The target is RNA polymerase sigma-70 factor (Sigma-E family) from Micromonosporaceae, or possibly one domain of it: MTANHFQSGVEPGGARLSADGREARPRHIENSSFEEFAGARLGALLRYATVLTCDPHQADDIVGEVMVRVSGRWRRISGMEQPEAYVKRMVLNEFLSLRRRWGRVVPMSHEQLDTRAEAVDPLAARQERDELIRRVAALPPRQRAVIVLRYFEGHTYDEIAELMGSRASTVRAQASTALAKLRLEAEVR

The starting design was a 64-residue minibinder: MSELEKKLENAKKKIDKYFKKIREIWKKKDKSKEEKKKEIDKLLEKILKQAFLIFDIKEKMREQ

Predicted structure:
Amino acid sequence: MTANHFQSGVEPGGARLSADGREARPRHIENSSFEEFAGARLGALLRYATVLTCDPHQADDIVGEVMVRVSGRWRRISGMEQPEAYVKRMVLNEFLSLRRRWGRVVPMSHEQLDTRAEAVDPLAARQERDELIRRVAALPPRQRAVIVLRYFEGHTYDEIAELMGSRASTVRAQASTALAKLRLEAEVR
Amino acid sequence: MSELEKKLENAKKKIDKYFKKIREIWKKKDKSKEEKKKEIDKLLEKILKQAFLIFDIKEKMREQ
């Protein structure tokens, strides 16, 4: 079940189903409706995205965009072996895509850095430096994704590698680096 | 029944409670975005700590 075999044939069905407008399959045998899927999964997707972005506003935007895409492709997605995992990957990819675009488009400004929370309340500043959420939010996006997928979503490193299109050794290295930055030097196993 | 299973359920309930609070705070109209972010960050901190705890509990349960 290693990711390598799935990696290469990633959407064979998608690539070859261009004539799909006819889905001659049984009428609605496998039709759990998009509305039923959304009702059952939206809350969990929002929680996942909220932790991933560390920002409920961005989480709402990402999940909303993903769910629009899922609704327009629901027939294809509902026929997959694991529709929920596919949608989770869509959320992850949207998150990573946004971080790439904003990393290229918005240059750092010295004035913005100077006005940020350099307020000199020593107690508040000390509390912010020690907060785990601040360290998670400061992780590079892929390292943050590994931590969230491992510890919040409960995936194994092999499952994370498959979700991210990476090798398991790369995912383990990213986890090890991230845990050190979080000062959670638990053993990577 | 098991003490580990009881601890696991308690941690999951705390996470549910913290997410509900995040949604409540996010919808408030009478607080600035900065004040909401500060409160939400504290709740996310608690959620992450419970998530790490749940992971440790599940690892112990896998040892049998």

The site was mostly helical. The binder's first helix lay against target Arg47, Thr50, Pro56, His57 and Asp60, with salt bridges from binder Asp16 to Arg47 and from binder Arg23 to Asp60. Its second helix covered a largely hydrophobic surface that included target Leu132, Ile133, Tyr151 and Phe152. All structures and binding outcomes here were computed, and none was measured in an experiment.

## Variant 1: Lys37Leu/Glu45Met/Lys49His

Of these binder residues, Glu45 was the most involved, resting against target Glu131, Leu132 and Ile133 and hydrogen bonding to the backbone of the last two. Lys49 grazed target Leu132, and Lys37 had no consistent partner.

With the three substitutions, the binder was predicted to bind much less tightly, and it could not be placed reliably on the target. Methionine cannot reproduce glutamate's hydrogen bonds, but any of the changes could have been responsible. The starting design remained the running best.

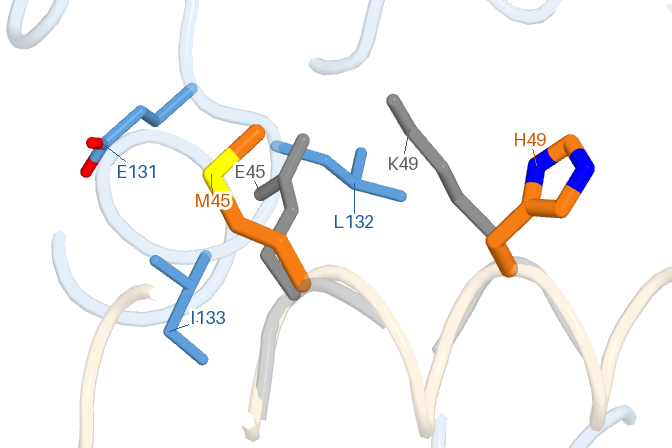
Glu45Met and Lys49His overlaid on the earlier pose near target Glu131, Leu132 and Ile133, with old side chains gray, new ones orange and target residues blue. Throughout, dashed lines are the polar contacts of just the one model drawn; the text counts only contacts that most of the models share.

## Variant 2: Glu45Val

This substitution alone put a small, branched hydrocarbon where the binder's glutamate had met target Glu131, Leu132 and Ile133.

The computed verdict was favorable, and this became the running best. Val45 sat against target Leu132 and Ile133 without the backbone hydrogen bonds, the binder shifted, and its Ile22 reached target Pro56. Those hydrogen bonds were evidently dispensable. A shorter side chain may have fitted better, and removing a negative charge beside target Glu131 may also have helped.

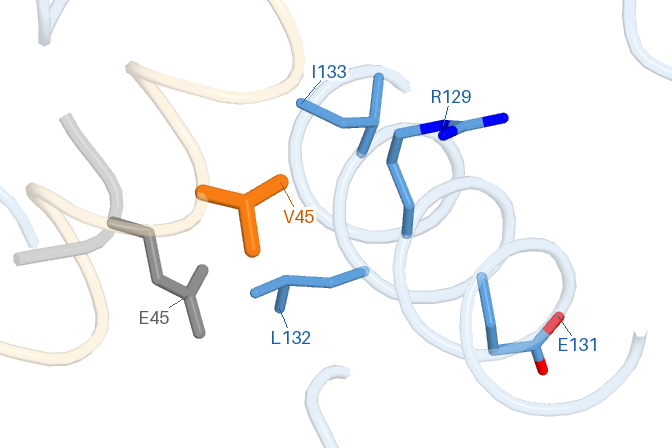
Glu45Val with target Arg129, Glu131, Leu132 and Ile133.

## Variant 3: Lys12Gln/Trp26Tyr/Leu48Ile

In the running best, binder Trp26 lay against target Pro56 and His57 and hydrogen bonded to Asp60. Binder Leu48 only brushed target Val51 and Val136, while Lys12 made no lasting contact.

The predicted effect on binding was positive, and all three were carried forward. Tyr26 kept the aromatic packing and hydrogen bonded to both target His57 and Asp60, as suits a hydroxyl that can donate and accept. Ile48 lightly touched target Leu132, Ile133 and Val136, and Gln12 stayed clear of the target. Tyrosine offered the likeliest explanation, though it was not tested alone.

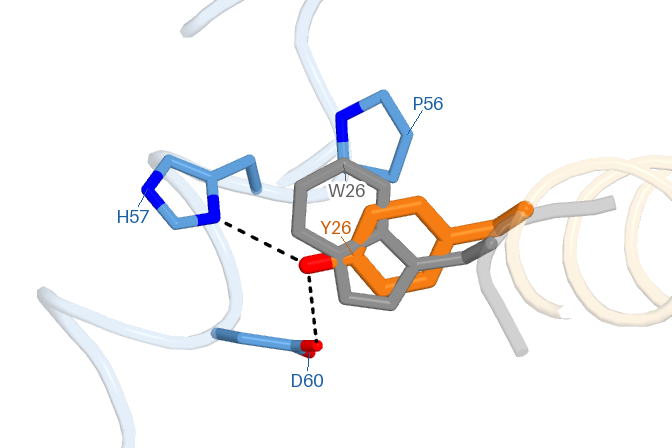
Trp26Tyr with target Pro56, His57 and Asp60.

## Variant 4: Lys37Arg/Glu39Lys/Ile47Val

Neither Lys37 nor Glu39 of the binder had a regular partner, and its Ile47 just reached target Val51 and Phe152.

With these substitutions, predicted binding held steady, and the running best stayed. Binder Val47 kept the same light contacts, Arg37 and Lys39 found no partners, and Ile15 now met target Phe152. Even a charge reversal was tolerated, probably because it lay outside the interface.

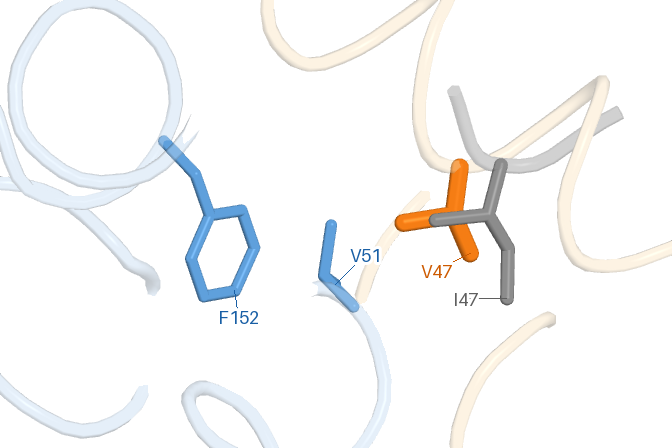
Ile47Val with target Val51 and Phe152.

## Variant 5: Phe19Leu/Lys33Asp/Ala51Ser

Binder Phe19 spanned target Arg47, Thr50, Val51 and Phe152. Binder Ala51 also touched Phe152, whereas Lys33 had no stable contact.

This combination tended to worsen predicted binding severely, left no trustworthy pose, and was dropped. Leucine lacks the broad, flat ring that had joined those target residues, making position 19 a natural suspect, although the other changes could not be cleared.

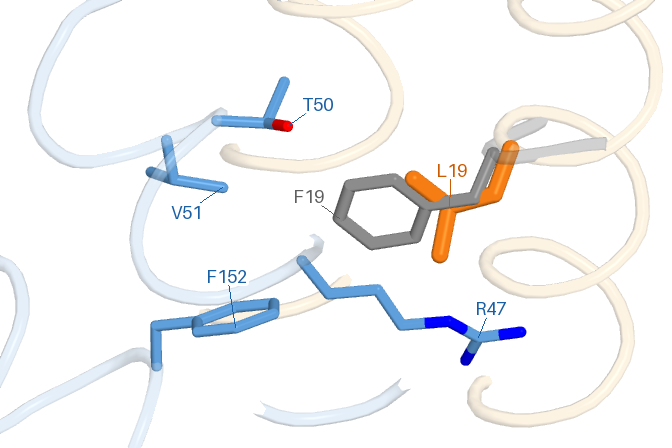
Phe19Leu overlaid on the earlier pose, with target Arg47, Thr50, Val51 and Phe152.

## Variant 6: Val45Ser/Ala51Ser

Two small hydrophobic binder residues became serines: Val45, which rested on target Leu132 and Ile133, and Ala51, which rested on target Phe152.

With this pair, the binder was predicted to bind more tightly, making it the new running best. Ser45 hydrogen bonded to target Glu131 and to the backbone of Leu132 and Ile133, while Ser51 stayed against Phe152. The pose shifted, giving binder Asp41 a salt bridge to target Arg134 but also bringing binder Lys37 near that positive charge.

Ser45 plausibly combined valine's compactness with glutamate's backbone bonding, though the two serines' contributions were not separated. The result also suggested that Ala51Ser had not been the main problem in variant 5.

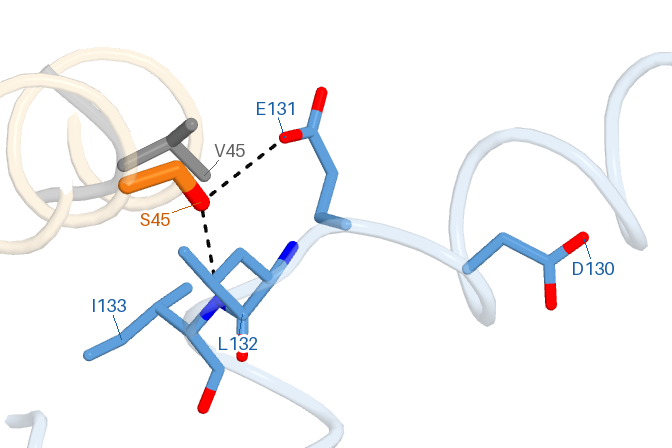
Val45Ser with target Asp130, Glu131, Leu132 and Ile133.

## Variant 7: Glu34Lys/Lys37Arg/Asp41Asn

Binder Asp41 lay against target Ile133 and Arg134, forming the salt bridge, with Lys37 close to the same arginine. Binder Glu34 had no steady partner.

The modelled verdict was neutral, so nothing was kept. Asn41 retained only the Ile133 contact, Lys34 and Arg37 had no lasting contacts, and Ser45 lost its bond to target Glu131. Relief of the charge repulsion may have offset the lost attractions, or these interactions may all have been weak.

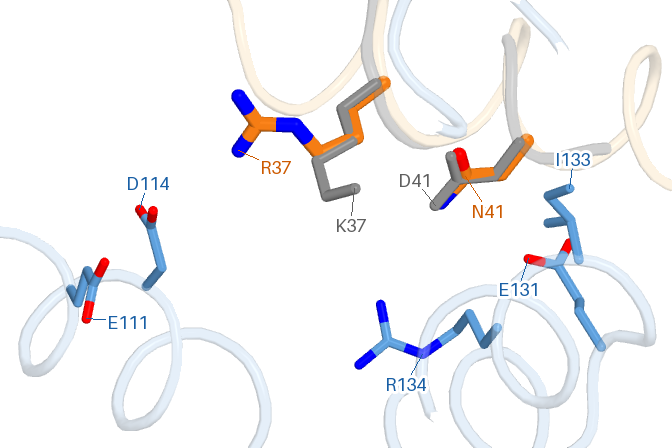
Asp41Asn and Lys37Arg with target Glu111, Asp114, Glu131, Ile133 and Arg134.

## Variant 8: Lys49Gln

Binder Lys49, which now leaned on target Leu132, was replaced by a shorter, uncharged residue.

The computed effect on binding was neutral, and lysine stayed. Gln49 only skimmed Leu132, suggesting that neither the charge nor close packing here contributed much.

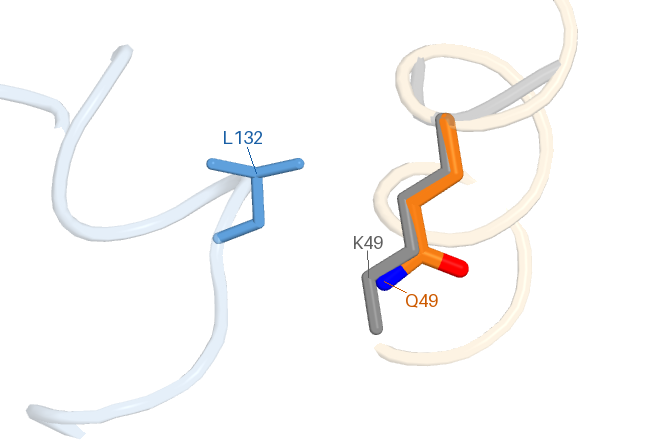
Lys49Gln with target Leu132.

## Variant 9: Ser51Phe

Binder Ser51, tucked against target Phe152, gave way to a large aromatic residue.

With Ser51Phe, predicted binding weakened sharply, and the variant was set aside. The binder took a different pose, with Phe51 on target Leu132, Ile133 and Val136. The ring probably could not fit where alanine and serine had, and its new hydrophobic contacts did not make up for the displacement.

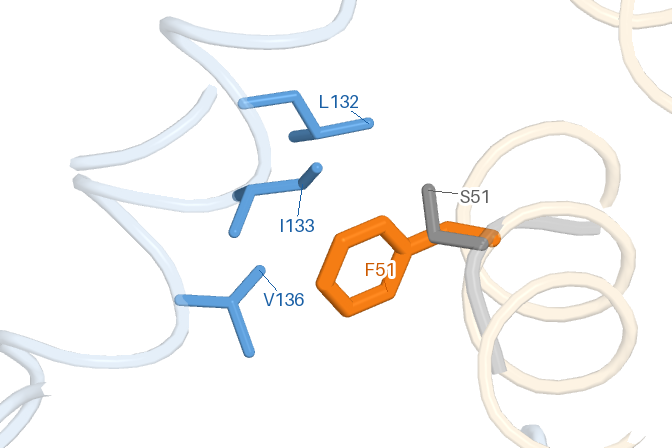
Ser51Phe with the two binders overlaid, near target Leu132, Ile133 and Val136.

## Variant 10: Ile15Leu/Asp16Gly/Tyr26Phe

Binder Ile15 grazed target Arg47, and Asp16 formed a salt bridge with it. Binder Tyr26 lay on target Pro56 and His57, hydrogen bonding to His57 and Asp60.

This set tended to worsen modelled binding greatly, gave no dependable pose, and was not kept. Glycine removes the salt-bridging group and tends to destabilize helices, while phenylalanine lacks tyrosine's hydroxyl. Either loss could have mattered, but the blame could not be divided.

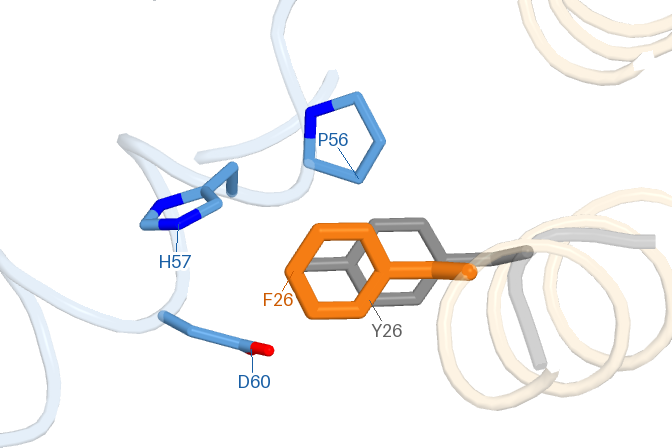
Tyr26Phe with target Pro56, His57 and Asp60.

## Variant 11: Lys42Pro/Asp56Met

Both positions were peripheral on the binder's second helix: Lys42 brushed target Glu131, and Asp56 had no consistent contact.

With this pair, the binder was expected to bind far less tightly, so the running best stood. In a different pose, Met56 met target Glu128, Arg129 and Leu132, while Pro42 had no steady partner. Proline lacks the backbone NH that a helix needs and may have distorted this one, though the exposed methionine could also have encouraged another orientation.

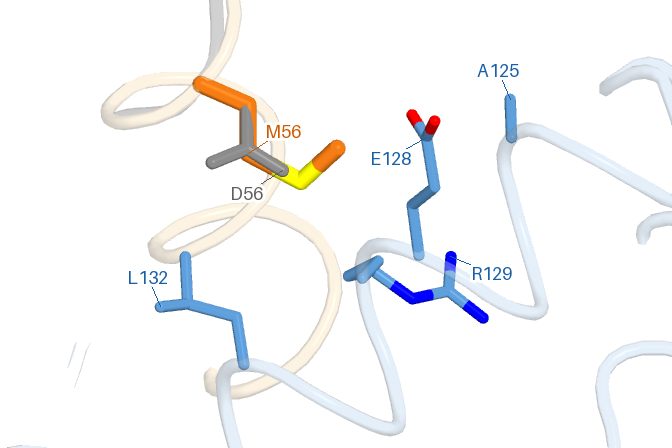
Asp56Met with the two binders overlaid, near target Ala125, Glu128, Arg129 and Leu132.

## Variant 12: Lys42Glu/Ile48Val

Here the charge of binder Lys42, just touching target Glu131, was reversed, and binder Ile48, resting on target Leu132, was shortened.

The predicted verdict was neutral, and neither substitution was adopted. Val48 still reached Leu132. Glu42 put a like charge near Glu131 at no evident cost, perhaps because water screened it at the interface's edge.

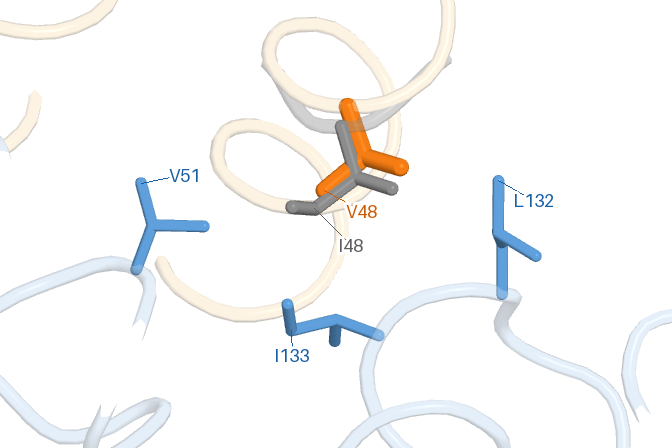
Ile48Val with target Val51, Leu132 and Ile133.

## Variant 13: Lys37Tyr/Ile47Lys/Lys49Ala

Binder Lys37 sat near target Arg134, binder Ile47 against target Phe152, and binder Lys49 against target Leu132.

The computed effect was strongly negative, and the running best was unchanged. The binder docked differently, with Tyr37 on target Arg183, Ala49 on target Tyr151, and Lys47 without a regular partner. Since valine had been tolerated at binder position 47, putting a charge in that hydrophobic spot was a plausible cause, but it was not isolated.

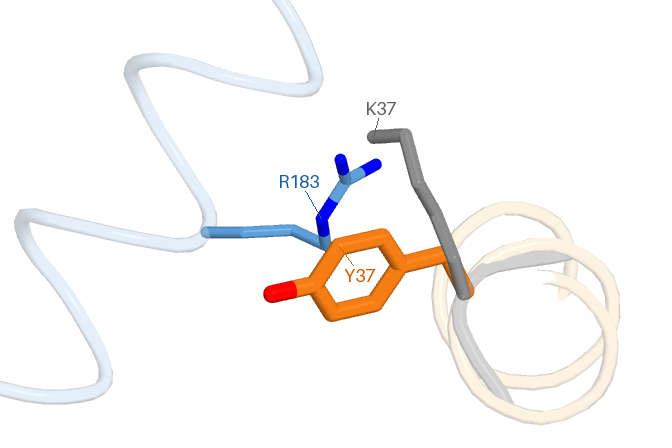
Lys37Tyr with the two binders overlaid, near target Arg183.

## Variant 14: Lys42Asn

Binder Lys42, with its glancing contact to target Glu131, became a neutral amide.

With Lys42Asn, predicted binding held steady, and lysine was retained. Asn42 had no lasting contact. Elsewhere, binder Ile48 reached target Val136, Lys37 was no longer near target Arg134, and Ser45 lost its bond to target Glu131. As in variant 7, that bond seemed expendable.

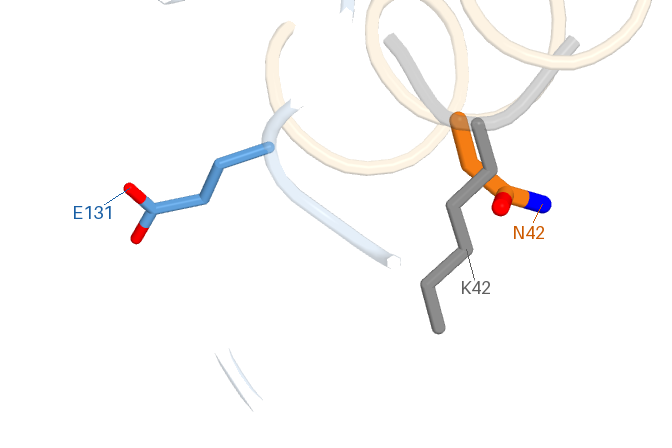
Lys42Asn with target Glu131.

## Variant 15: Ile22Ser/Ser51Met

Binder Ile22 had packed against target Pro56, and binder Ser51 against target Phe152.

This pair tended to worsen predicted binding by a wide margin and was discarded. The pose shifted, Ser22 lost hold of Pro56, and Met51 moved to target Ile133 and Val136. The binder also lost Asp41's salt bridge, Ile47's contact with Phe152, and Lys37's proximity to Arg134. Bulk at position 51 may again have displaced the helix, though losing Ile22 could have contributed.

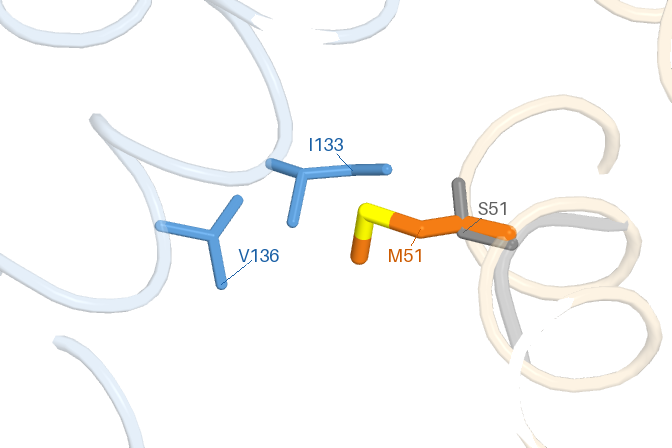
Ser51Met with the two binders overlaid, near target Ile133 and Val136.

## The overall best

Variant 6 was the overall best: MSELEKKLENAQKKIDKYFKKIREIYKKKDKSKEEKKKEIDKLLSKIIKQSFLIFDIKEKMREQ

It differed from the start by Lys12Gln/Trp26Tyr/Glu45Ser/Leu48Ile/Ala51Ser. Its predicted binding was far better, and its interface was modelled with confidence.

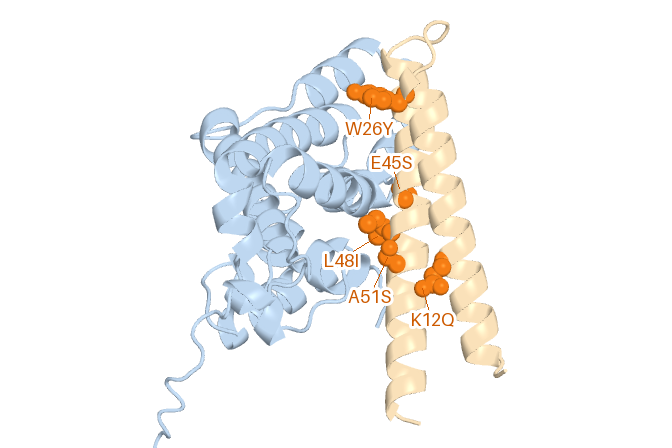
The whole final complex, with the target pale blue, the binder pale orange and the side chains that differ from the start as orange spheres.

## What the target wants

On the binder's first helix, the predictions favored an aromatic ring at 19 across target Arg47, Thr50, Val51 and Phe152, a hydrophobic residue at 22 on Pro56, and tyrosine at 26 for His57 and Asp60. Binder Asp16 and Arg23 supplied complementary charges for target Arg47 and Asp60. Support for these choices came from contacts and combined substitutions.

On the second helix, they favored a compact, uncharged residue at 45, preferably serine bonding to the backbone of target Leu132 and Ile133, and alanine or serine at 51 against Phe152. Isoleucine or valine served at 47 and 48. Binder Ile40, Leu44, Phe52 and Phe55, never varied, covered target Pro56, Cys54, Ile133 and the region around Tyr151. Peripheral positions 37, 41, 42 and 49 accepted several polar swaps.

The predictions argued most directly against bulk at binder position 51. More tentatively, they argued against a charge at 47, proline or glycine within the helices, and stripping away the first helix's aromatic and polar contacts.